Target, a Nudix hydrolase domain-containing protein: MRWRTGRQKPTAGRRPRQAARTVVLSPEGEVFLFRSDNSEIGVHWSAPGGGLEPGESPIEGALRELHEETGWTDLRPGPLLCTWEHDFTWHGTPVRQHEHIFLTHGPRREPGDVAAVHRVDGILGWRWWTSAELAAPDVAPLWPPNLADLLAAVRAAAPDPIEPVQLGYVPNRAPSEGA

Starting design, a 94-residue minibinder: MDFSEPTYENYKRLAKFLSEIMEELEEKFIKGEFDEELFKKYKDYFELLADHYEELADKISKEKLNEAFFALTSAIADGYDFIRANKKRKVRNQ

In silico complex, binder last:
Amino acid sequence: MRWRTGRQKPTAGRRPRQAARTVVLSPEGEVFLFRSDNSEIGVHWSAPGGGLEPGESPIEGALRELHEETGWTDLRPGPLLCTWEHDFTWHGTPVRQHEHIFLTHGPRREPGDVAAVHRVDGILGWRWWTSAELAAPDVAPLWPPNLADLLAAVRAAAPDPIEPVQLGYVPNRAPSEGA
Amino acid sequence: MDFSEPTYENYKRLAKFLSEIMEELEEKFIKGEFDEELFKKYKDYFELLADHYEELADKISKEKLNEAFFALTSAIADGYDFIRANKKRKVRNQ
């Protein structure tokens, strides 16, 4: 795990980038996601999170992003849910982003006064997703694409934690694949 | 330090120099500092790197061009990530 060890070598012609996120589950099993639009992959939905700042570990970055992007200072990242790598263009630069995704539980609610942070992070909107919506055959692109399967495993194991899933490289899905 | 000639050797030296500036900016960021003059220096030398890349693009081997392109895009991404980190910290502190 390397979040600040100097400049990293490229992978598949992509600049390595480190990010961390926190999936927030409601008591009813809903998931809080943000909508973003990327020049390479289009519209997608992801948990609160983003790139690590200098000196941060993944859990520190996940905590900071969770608080900044939602205003929910009563929540903290819980156990690691998964890691994965994926490719996209980040402000004109092709990146391979390694993500640590943590899980936590919190009440269904709206974000606080965070519009300034959303503008900086390019967040276009938010909503709570039901498990049925996440599992739908025509689901919008998610980060990671198999989020529904991961959360089904969490539900099946509850109240025990699951072993974190190292997904490796998973290509992003286009917004419309002509299905 | 003189990077004015658009040679591949000066390009590599300039790319390394930019990386060193960014490391110093990041060290200061961790301490809660933003060195505006150092960041201006980063931007000025980045513009020179981009000018040299354009000059060299049809004059060096494909292998060297790929390496040069990666250095250019890394400097762009480093600069942008740094700007975002500072903007977000500023919002946190208001």
């Amino acid at each position: 795990m390397r979040w600040r060890t100097g400049r990293q070598k490229p992978t598949a012609g992509r600049r390595p980038r480190q990010a961390a996120r926190t999936v927030v589950l409601s008591p009813e099993g809903e998931v809080f996601l943000f909508r973003s639009d990327n020049s390479e992959i289009g519209v997608h939905w992801s948990a609160p999170g983003g790139g690590l700042e200098p000196g941060e570990s993944p859990i520190e970055g996940a905590l900071r992003e969770l608080h900044e992007e939602t205003g929910w200072t009563d929540l903290r990242p819980g156990p690691l849910l998964c890691t994965w790598e994926h490719d996209f263009t980040w402000h004109g630069t092709p990146v391979r982003q390694h993500e640590h995704i943590f899980l936590t539980h919190g009440p269904r609610r709206e974000p606080g006064d965070v519009a300034a942070v959303h503008r900086v992070d390019g967040i276009l909107g938010w909503r709570w997703w039901t498990s049925a919506e996440l599992a739908a055959p025509d689901v919008a692109p998610l980060w990671p694409p198999n989020l529904a399967d991961l959360l089904a495993a969490v539900r099946a194991a509850a109240p025990d934690p699951i072993e974190p899933v190292q997904l490796g490289y998973v290509p992003n899905r286009a917004p419309s694949e002509g299905a | 330090m003189d990077f004015s000639e658009p040679t591949y050797e000066n390009y590599k030296r300039l790319a390394k120099f930019l990386s060193e500036i960014m490391e110093e900016l990041e060290e200061k960021f961790i301490k809660g500092e933003f060195d505006e003059e150092l960041f201006k220096k980063y931007k000025d030398y980045f513009e020179l790197l981009a000018d040299h890349y354009e000059e060299l693009a049809d004059k060096i081997s494909k292998e060297k061009l790929n390496e040069a392109f990666f250095a250019l895009t890394s400097a762009i991404a480093d600069g942008y990530d740094f700007i975002r980190a500072n903007k977000k910290r500023k919002v946190r502190n208001q």

The binder's helix 1 meets the target's loop residues Arg7, Glu53 and Pro54. Its helix 3 lies across the target's strand residues Arg15, Arg17, Trp90 and Thr93 and reaches the acidic Glu65, Glu68 and Asp121. All structures and binding effects here are computed, not measured. Each trial edits the incumbent, the best design so far, and is judged against it.

Trial 1. Binder Glu26, in helix 1, forms a salt bridge with target Arg7 and touches Pro54. How would E26Y shift predicted binding?

Result: It would likely weaken greatly. The variant has no reliable pose, perhaps because tyrosine cannot replace the charge pairing.

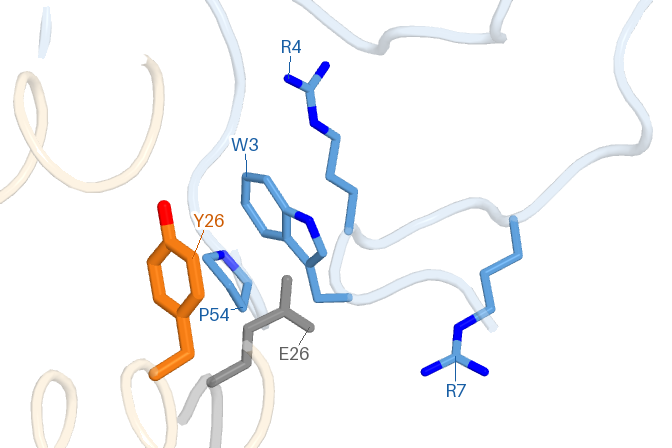
E26Y, with the old side chain gray, the new one orange, and target Trp3, Arg4, Arg7 and Pro54 blue. Each close-up shows one of several predicted models, with close polar atoms joined by dashes; some don't hold up in repeat predictions, and the text doesn't count them.

Trial 2. Binder Ala85, in helix 3, rests against target Glu53. Is A85L expected to enhance or reduce affinity?

Result: It is expected to reduce it. No dependable pose emerges. Leucine may be too bulky and greasy for a spot facing a carboxylate.

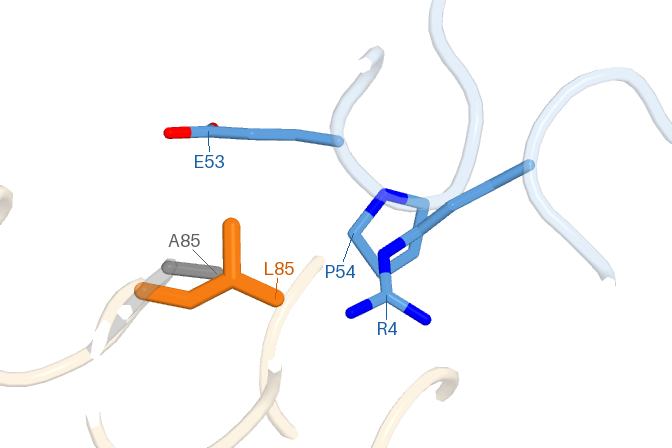
A85L with target Arg4, Glu53 and Pro54.

Trial 3. Binder Phe46, in helix 2, has no consistent target contact. Is F46V a gain, a loss or a wash?

Result: A large predicted gain, and the new incumbent. Valine makes no steady contact either, and binder Asp78 loses its salt bridge to target Arg7. The contacts do not explain the gain; a smaller residue may let the binder's helices settle better.

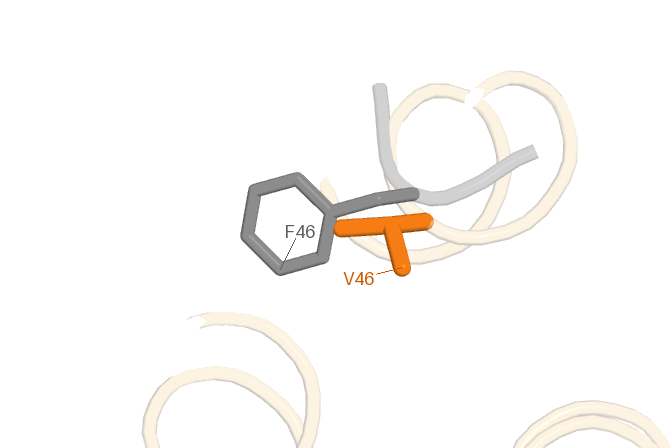
F46V, with no target residue near enough to draw.

Trial 4. Binder Tyr80, in helix 3, lies against target Trp90 and His91 and hydrogen-bonds to the latter. Does Y80G make the binder stick better?

Result: No, predicted binding is far worse, and the binder's placement is uncertain. Glycine removes the ring and hydroxyl behind those contacts and may also loosen the helix.

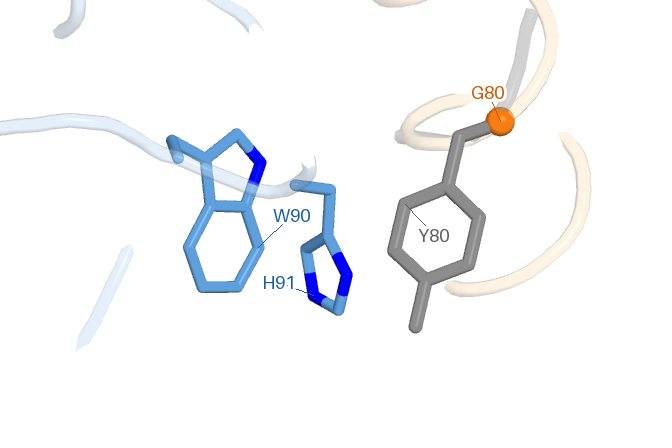
Y80G laid onto the earlier pose, with target Trp90 and His91.

Trial 5. Binder Lys62, in helix 3, makes no lasting target contact. How would you characterise the effect of K62D?

Result: Favourable: predicted binding improves, and the edit is kept. The pose shifts, and the aspartate pairs with target Arg7. Binder Ala57, Asn66 and Phe69 gain contacts with the same loop, while binder Phe70 leaves target Pro10 and Arg14. An acid probably suits this arginine-rich stretch better than lysine does.

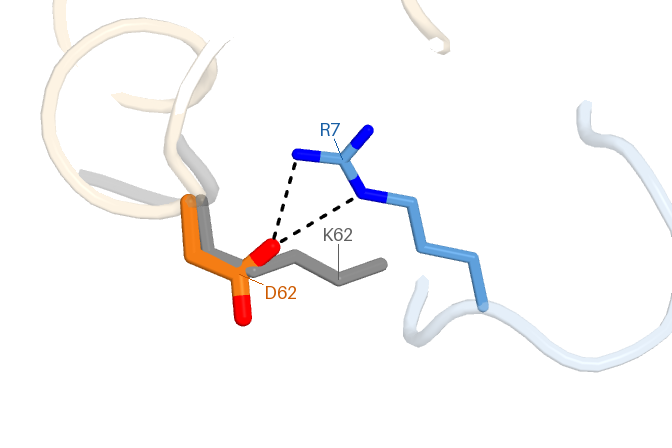
K62D with target Arg7, the old binder laid onto the new pose.

Trial 6. Binder Phe29, in helix 1, sits against target Glu53 and Pro54. How would binding shift with F29W?

Result: It is predicted to weaken sharply. Tryptophan touches the same residues, so the contacts offer no explanation. Its larger ring may simply fit less well.

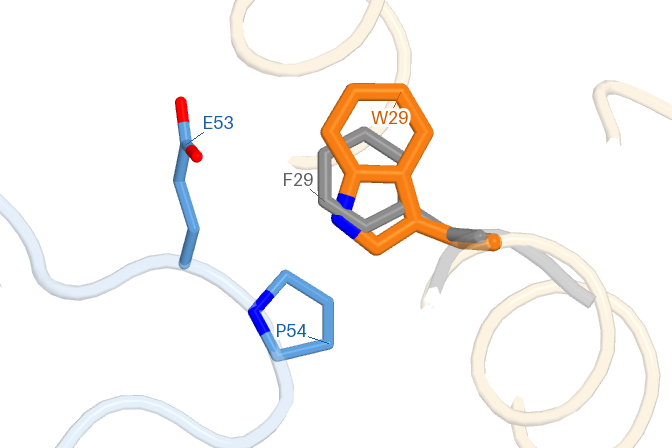
F29W with target Glu53 and Pro54.

Trial 7. Binder Ala77, in helix 3, touches target Arg15 and Thr93. Is A77V expected to be affinity-enhancing or affinity-reducing?

Result: Expected to be enhancing, and carried forward. Valine additionally reaches target Trp90 and Val95, probably filling a hydrophobic gap over the strands. Binder Phe70 regains target Arg14, although binder Asp81 loses its salt bridge to target Arg15.

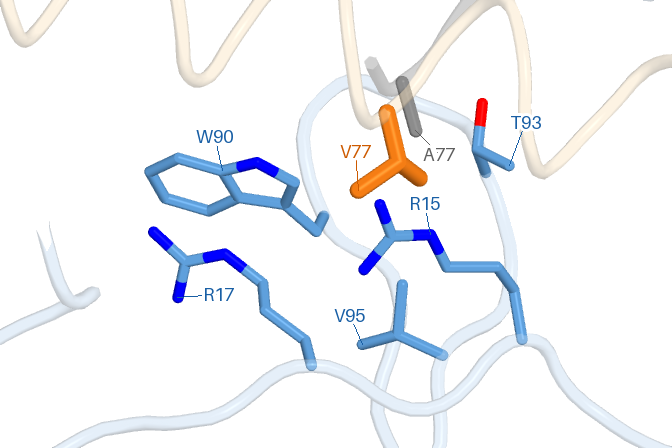
A77V with target Arg15, Arg17, Trp90, Thr93 and Val95.

Trial 8. Binder Val91, late in helix 3, contacts Ala116 on a target helix. A quick check on V91I: gain, loss or wash?

Result: A predicted wash, so the incumbent stays. Isoleucine also reaches target Val117, but extra contact at this edge apparently adds little.

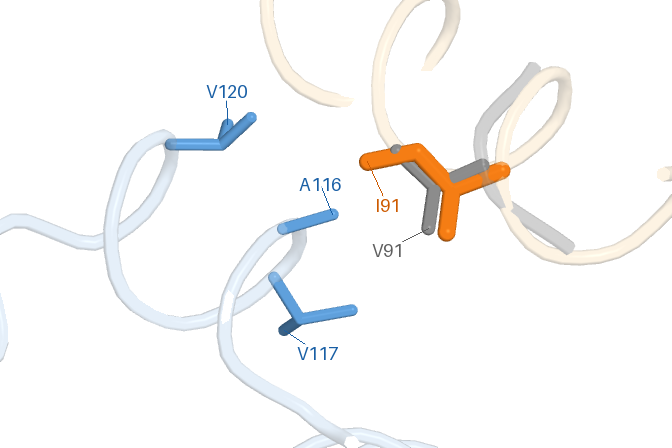
V91I with target Ala116, Val117 and Val120.

Trial 9. Binder Phe69, in helix 3, nestles against target Lys9, Pro10 and Pro94. Does F69K make the binder hold on better?

Result: No, modelled binding is worse. The pose shifts and the lysine finds no steady partner. Losing the ring's nonpolar contact with the prolines, with nothing in its place, is the likely cost.

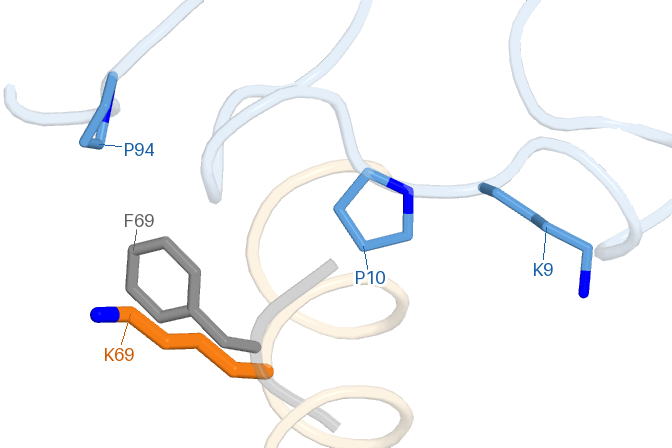
F69K with target Lys9, Pro10 and Pro94.

Trial 10. Binder Thr73, in helix 3, meets target Thr93 and Pro94. What is the effect of T73D?

Result: Strongly unfavourable: predicted binding suffers, and no trustworthy pose is found. With its present neighbours, aspartate may be partly buried without a countercharge.

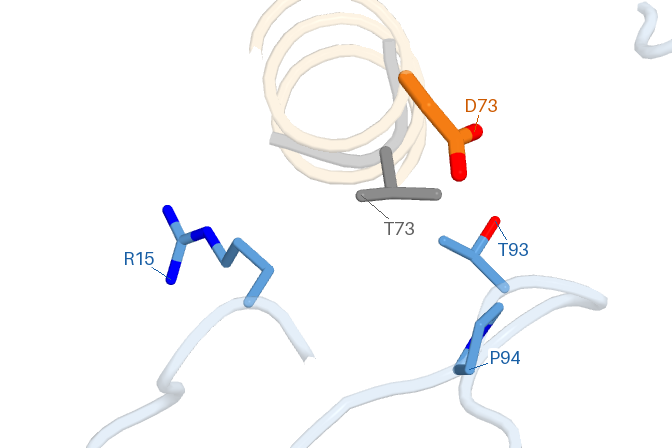
T73D laid onto the earlier pose, with target Arg15, Thr93 and Pro94.

Trial 11. Binder Glu54, in helix 2, only grazes target Arg4 and Arg7. How would binding shift if the binder took on E54D?

Result: It is predicted to weaken greatly. Aspartate holds no contact, the pose moves, and binder Asp58 loses a salt bridge to target Arg7. The longer acid's reach may matter, though such faint contacts hardly explain so large a drop.

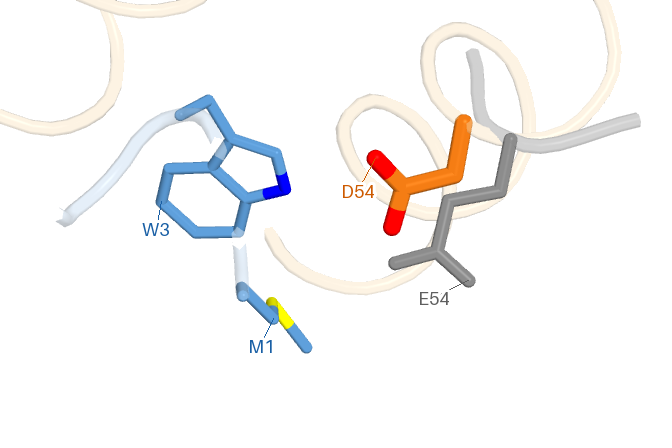
E54D with target Met1 and Trp3, the old binder laid onto the new pose.

Trial 12. Binder Ala57, in helix 2, touches target Arg7. Is A57G expected to raise or lower affinity?

Result: Expected to do neither, and the incumbent stands. That contact disappears, as does the bridge from binder Asp58 to target Arg7. New contacts elsewhere, with target Trp3, Gly6 and Thr11, may compensate.

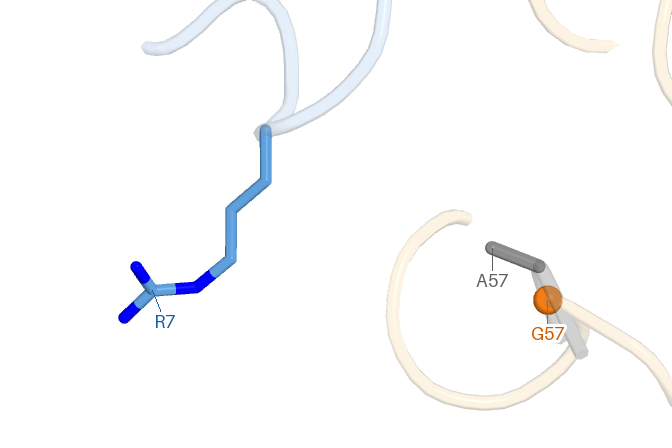
A57G with target Arg7.

Trial 13. Binder Tyr53, in helix 2, brushes target Arg7 and Pro10. Is Y53F a gain, a loss or a wash?

Result: A predicted loss. Phenylalanine settles against target Trp3, while binder Lys87 loses target Val120. The hydroxyl may suit this polar loop, but the contacts give no clear cause.

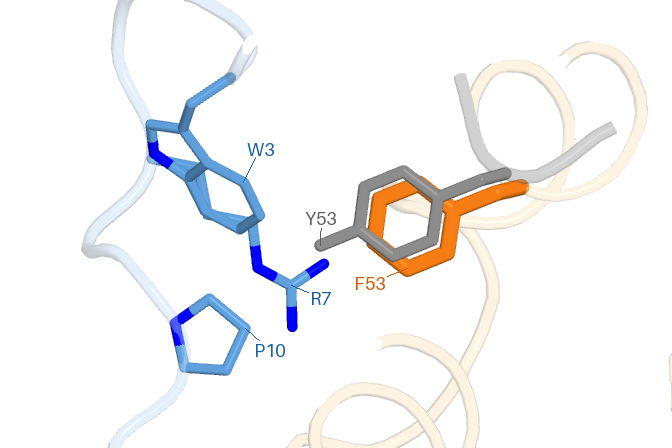
Y53F with target Trp3, Arg7 and Pro10.

Trial 14. In the incumbent, binder Val46 in helix 2 now touches target Trp3. Does V46W make the binder stick better?

Result: No, predicted binding worsens. The new tryptophan keeps no steady target contact. Valine outranks both phenylalanine and tryptophan here, suggesting little room for a ring.

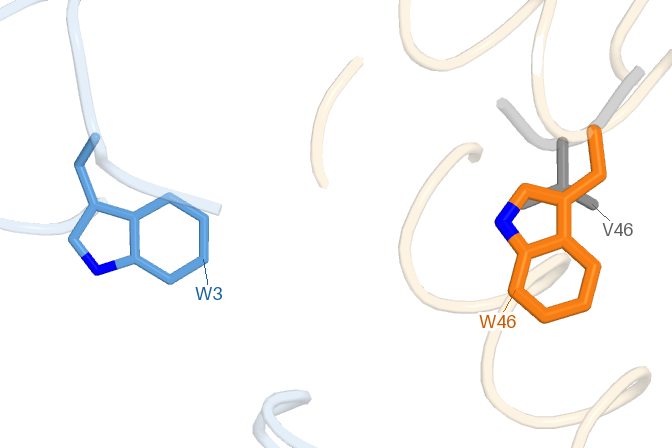
V46W with target Trp3.

Trial 15. Binder Ile76, in helix 3, also leans on target Trp3. How would you characterise I76E?

Result: Unfavourable: computed binding suffers. Glutamate gains a salt bridge to target Arg7 and a hydrogen bond to target Thr93. These probably fail to repay the lost hydrophobic contact and the cost of taking a charge out of water.

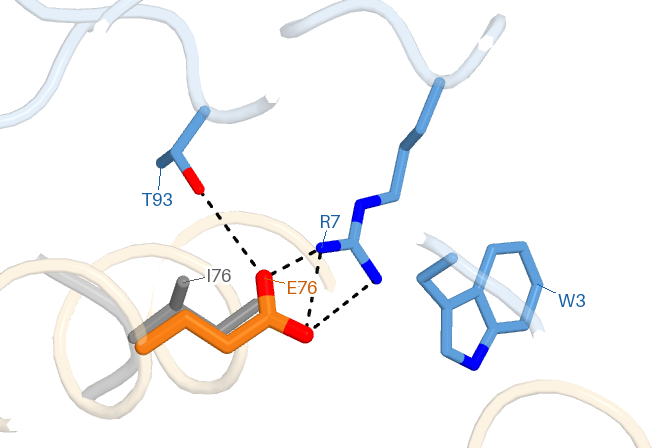
I76E with target Trp3, Arg7 and Thr93.

Trial 16. Along helix 3, binder Phe69 touches target Lys9, Pro10 and Pro94, binder Thr73 touches target Thr93 and Pro94, and binder Val91 touches target Ala116. How would binding shift with F69K, T73D and V91I together?

Result: It is predicted to strengthen, and all three enter the incumbent. The lysine hydrogen-bonds to the backbone of target Thr5 and lies along Gly6 and Gln8. The aspartate retains target Thr93, and the isoleucine adds target Val117. Elsewhere, binder Lys43 gains target Trp3, and binder Glu47 pairs with target Arg4.

None of these edits helps alone, so the benefit belongs to the combination. Binder Lys69 and Asp73 sit a helical turn apart and may offset each other's charge.

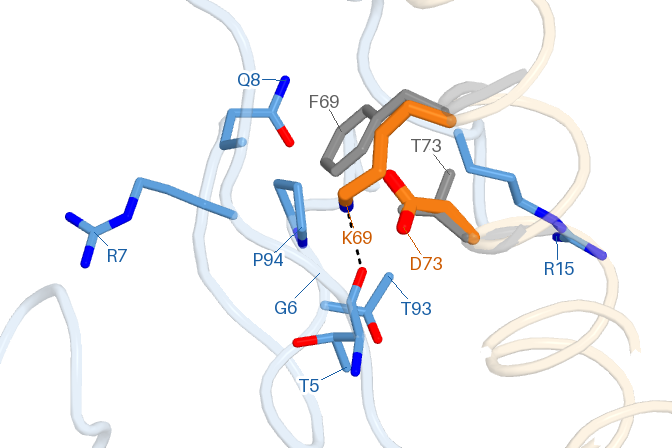
F69K and T73D with target Thr5, Gly6, Gln8, Thr93 and Pro94.

Trial 17. In helix 3, binder Asp73 touches target Thr93, binder Val77 touches target Arg15, Trp90 and Thr93, and binder Tyr80 touches target Trp3, Trp90 and His91, hydrogen-bonding to the Trp3 backbone. Are D73T, V77I and Y80M together expected to enhance or reduce affinity?

Result: They are expected to reduce it greatly. In a shifted pose, threonine keeps target Thr93 and isoleucine adds target Val95, but methionine retains only target His91. Binder Lys43 and Val46 both lose target Trp3. The missing tyrosine is a plausible cause, given Y80G, but this trial cannot separate the edits.

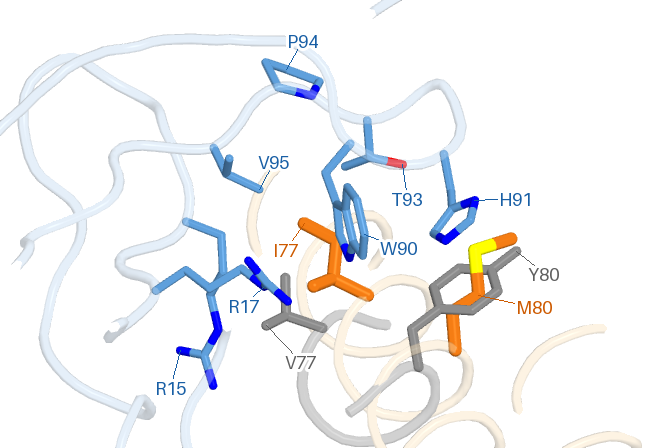
V77I and Y80M with target Arg15, Trp90, His91, Thr93 and Val95.

Trial 18. Binder Lys43, in helix 2, lies along target Met1 and Trp3. Is K43F a gain, a loss or a wash?

Result: A predicted loss. Phenylalanine finds no stable contact, the pose shifts, and binder Val46 and Glu47 let go of target Trp3. A flexible chain may accommodate the target's N-terminus better than a rigid ring.

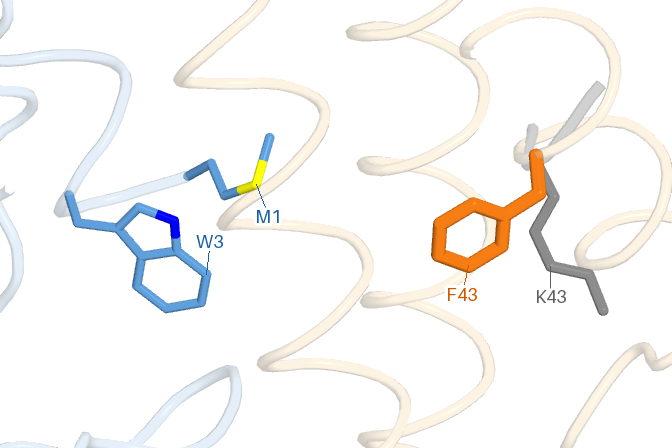
K43F with target Met1 and Trp3.

The best design overall comes from trial 16 and carries F46V, K62D, F69K, T73D, A77V and V91I. Its predicted binding is far better than the starting design's, and its interface is modelled with confidence.

Final design: MDFSEPTYENYKRLAKFLSEIMEELEEKFIKGEFDEELFKKYKDYVELLADHYEELADKISDEKLNEAKFALDSAIVDGYDFIRANKKRKIRNQ

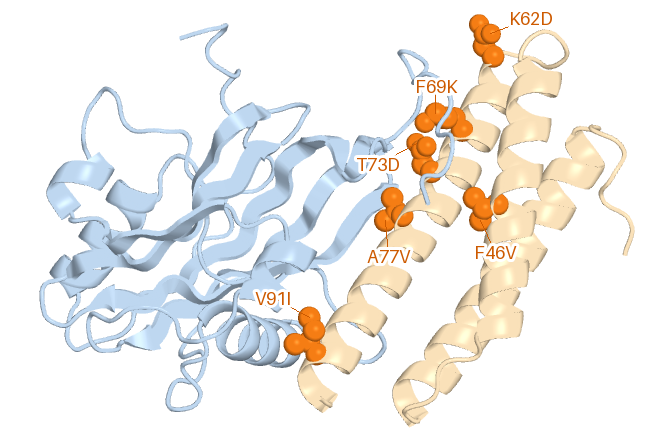
The final complex, with the target pale blue, the binder pale orange and side chains that differ from the start as orange spheres.

The predictions favour a binder whose helix 3 covers the target's strands, with a compact hydrophobe at Val77 and a hydrogen-bonding aromatic at Tyr80. Charges should be complementary: binder Asp78 and Asp81 face target Arg15 and Arg17, while binder Arg84, Lys88 and Arg92 meet the target's acidic Glu53, Glu65, Glu68 and Asp121. On helix 1, binder Glu26 and Phe29 are preferred beside target Pro54.

Around target Trp3, the models favour the aliphatic chains of binder Lys43, Val46 and Ile76, with binder Glu47 and Asp51 pairing with target Arg4. They also prefer binder Tyr53, Glu54 and Asp62, although the last two make no steady contact in the final complex.

The predictions argue against extra bulk at binder positions 29, 46 and 85, rings at 26 and 43, a shorter acid at 54, an acid at 76, and removing the tyrosine at 80. Binder Lys69 and Asp73 are favoured together, as tested alongside Ile91, but either alone is best avoided.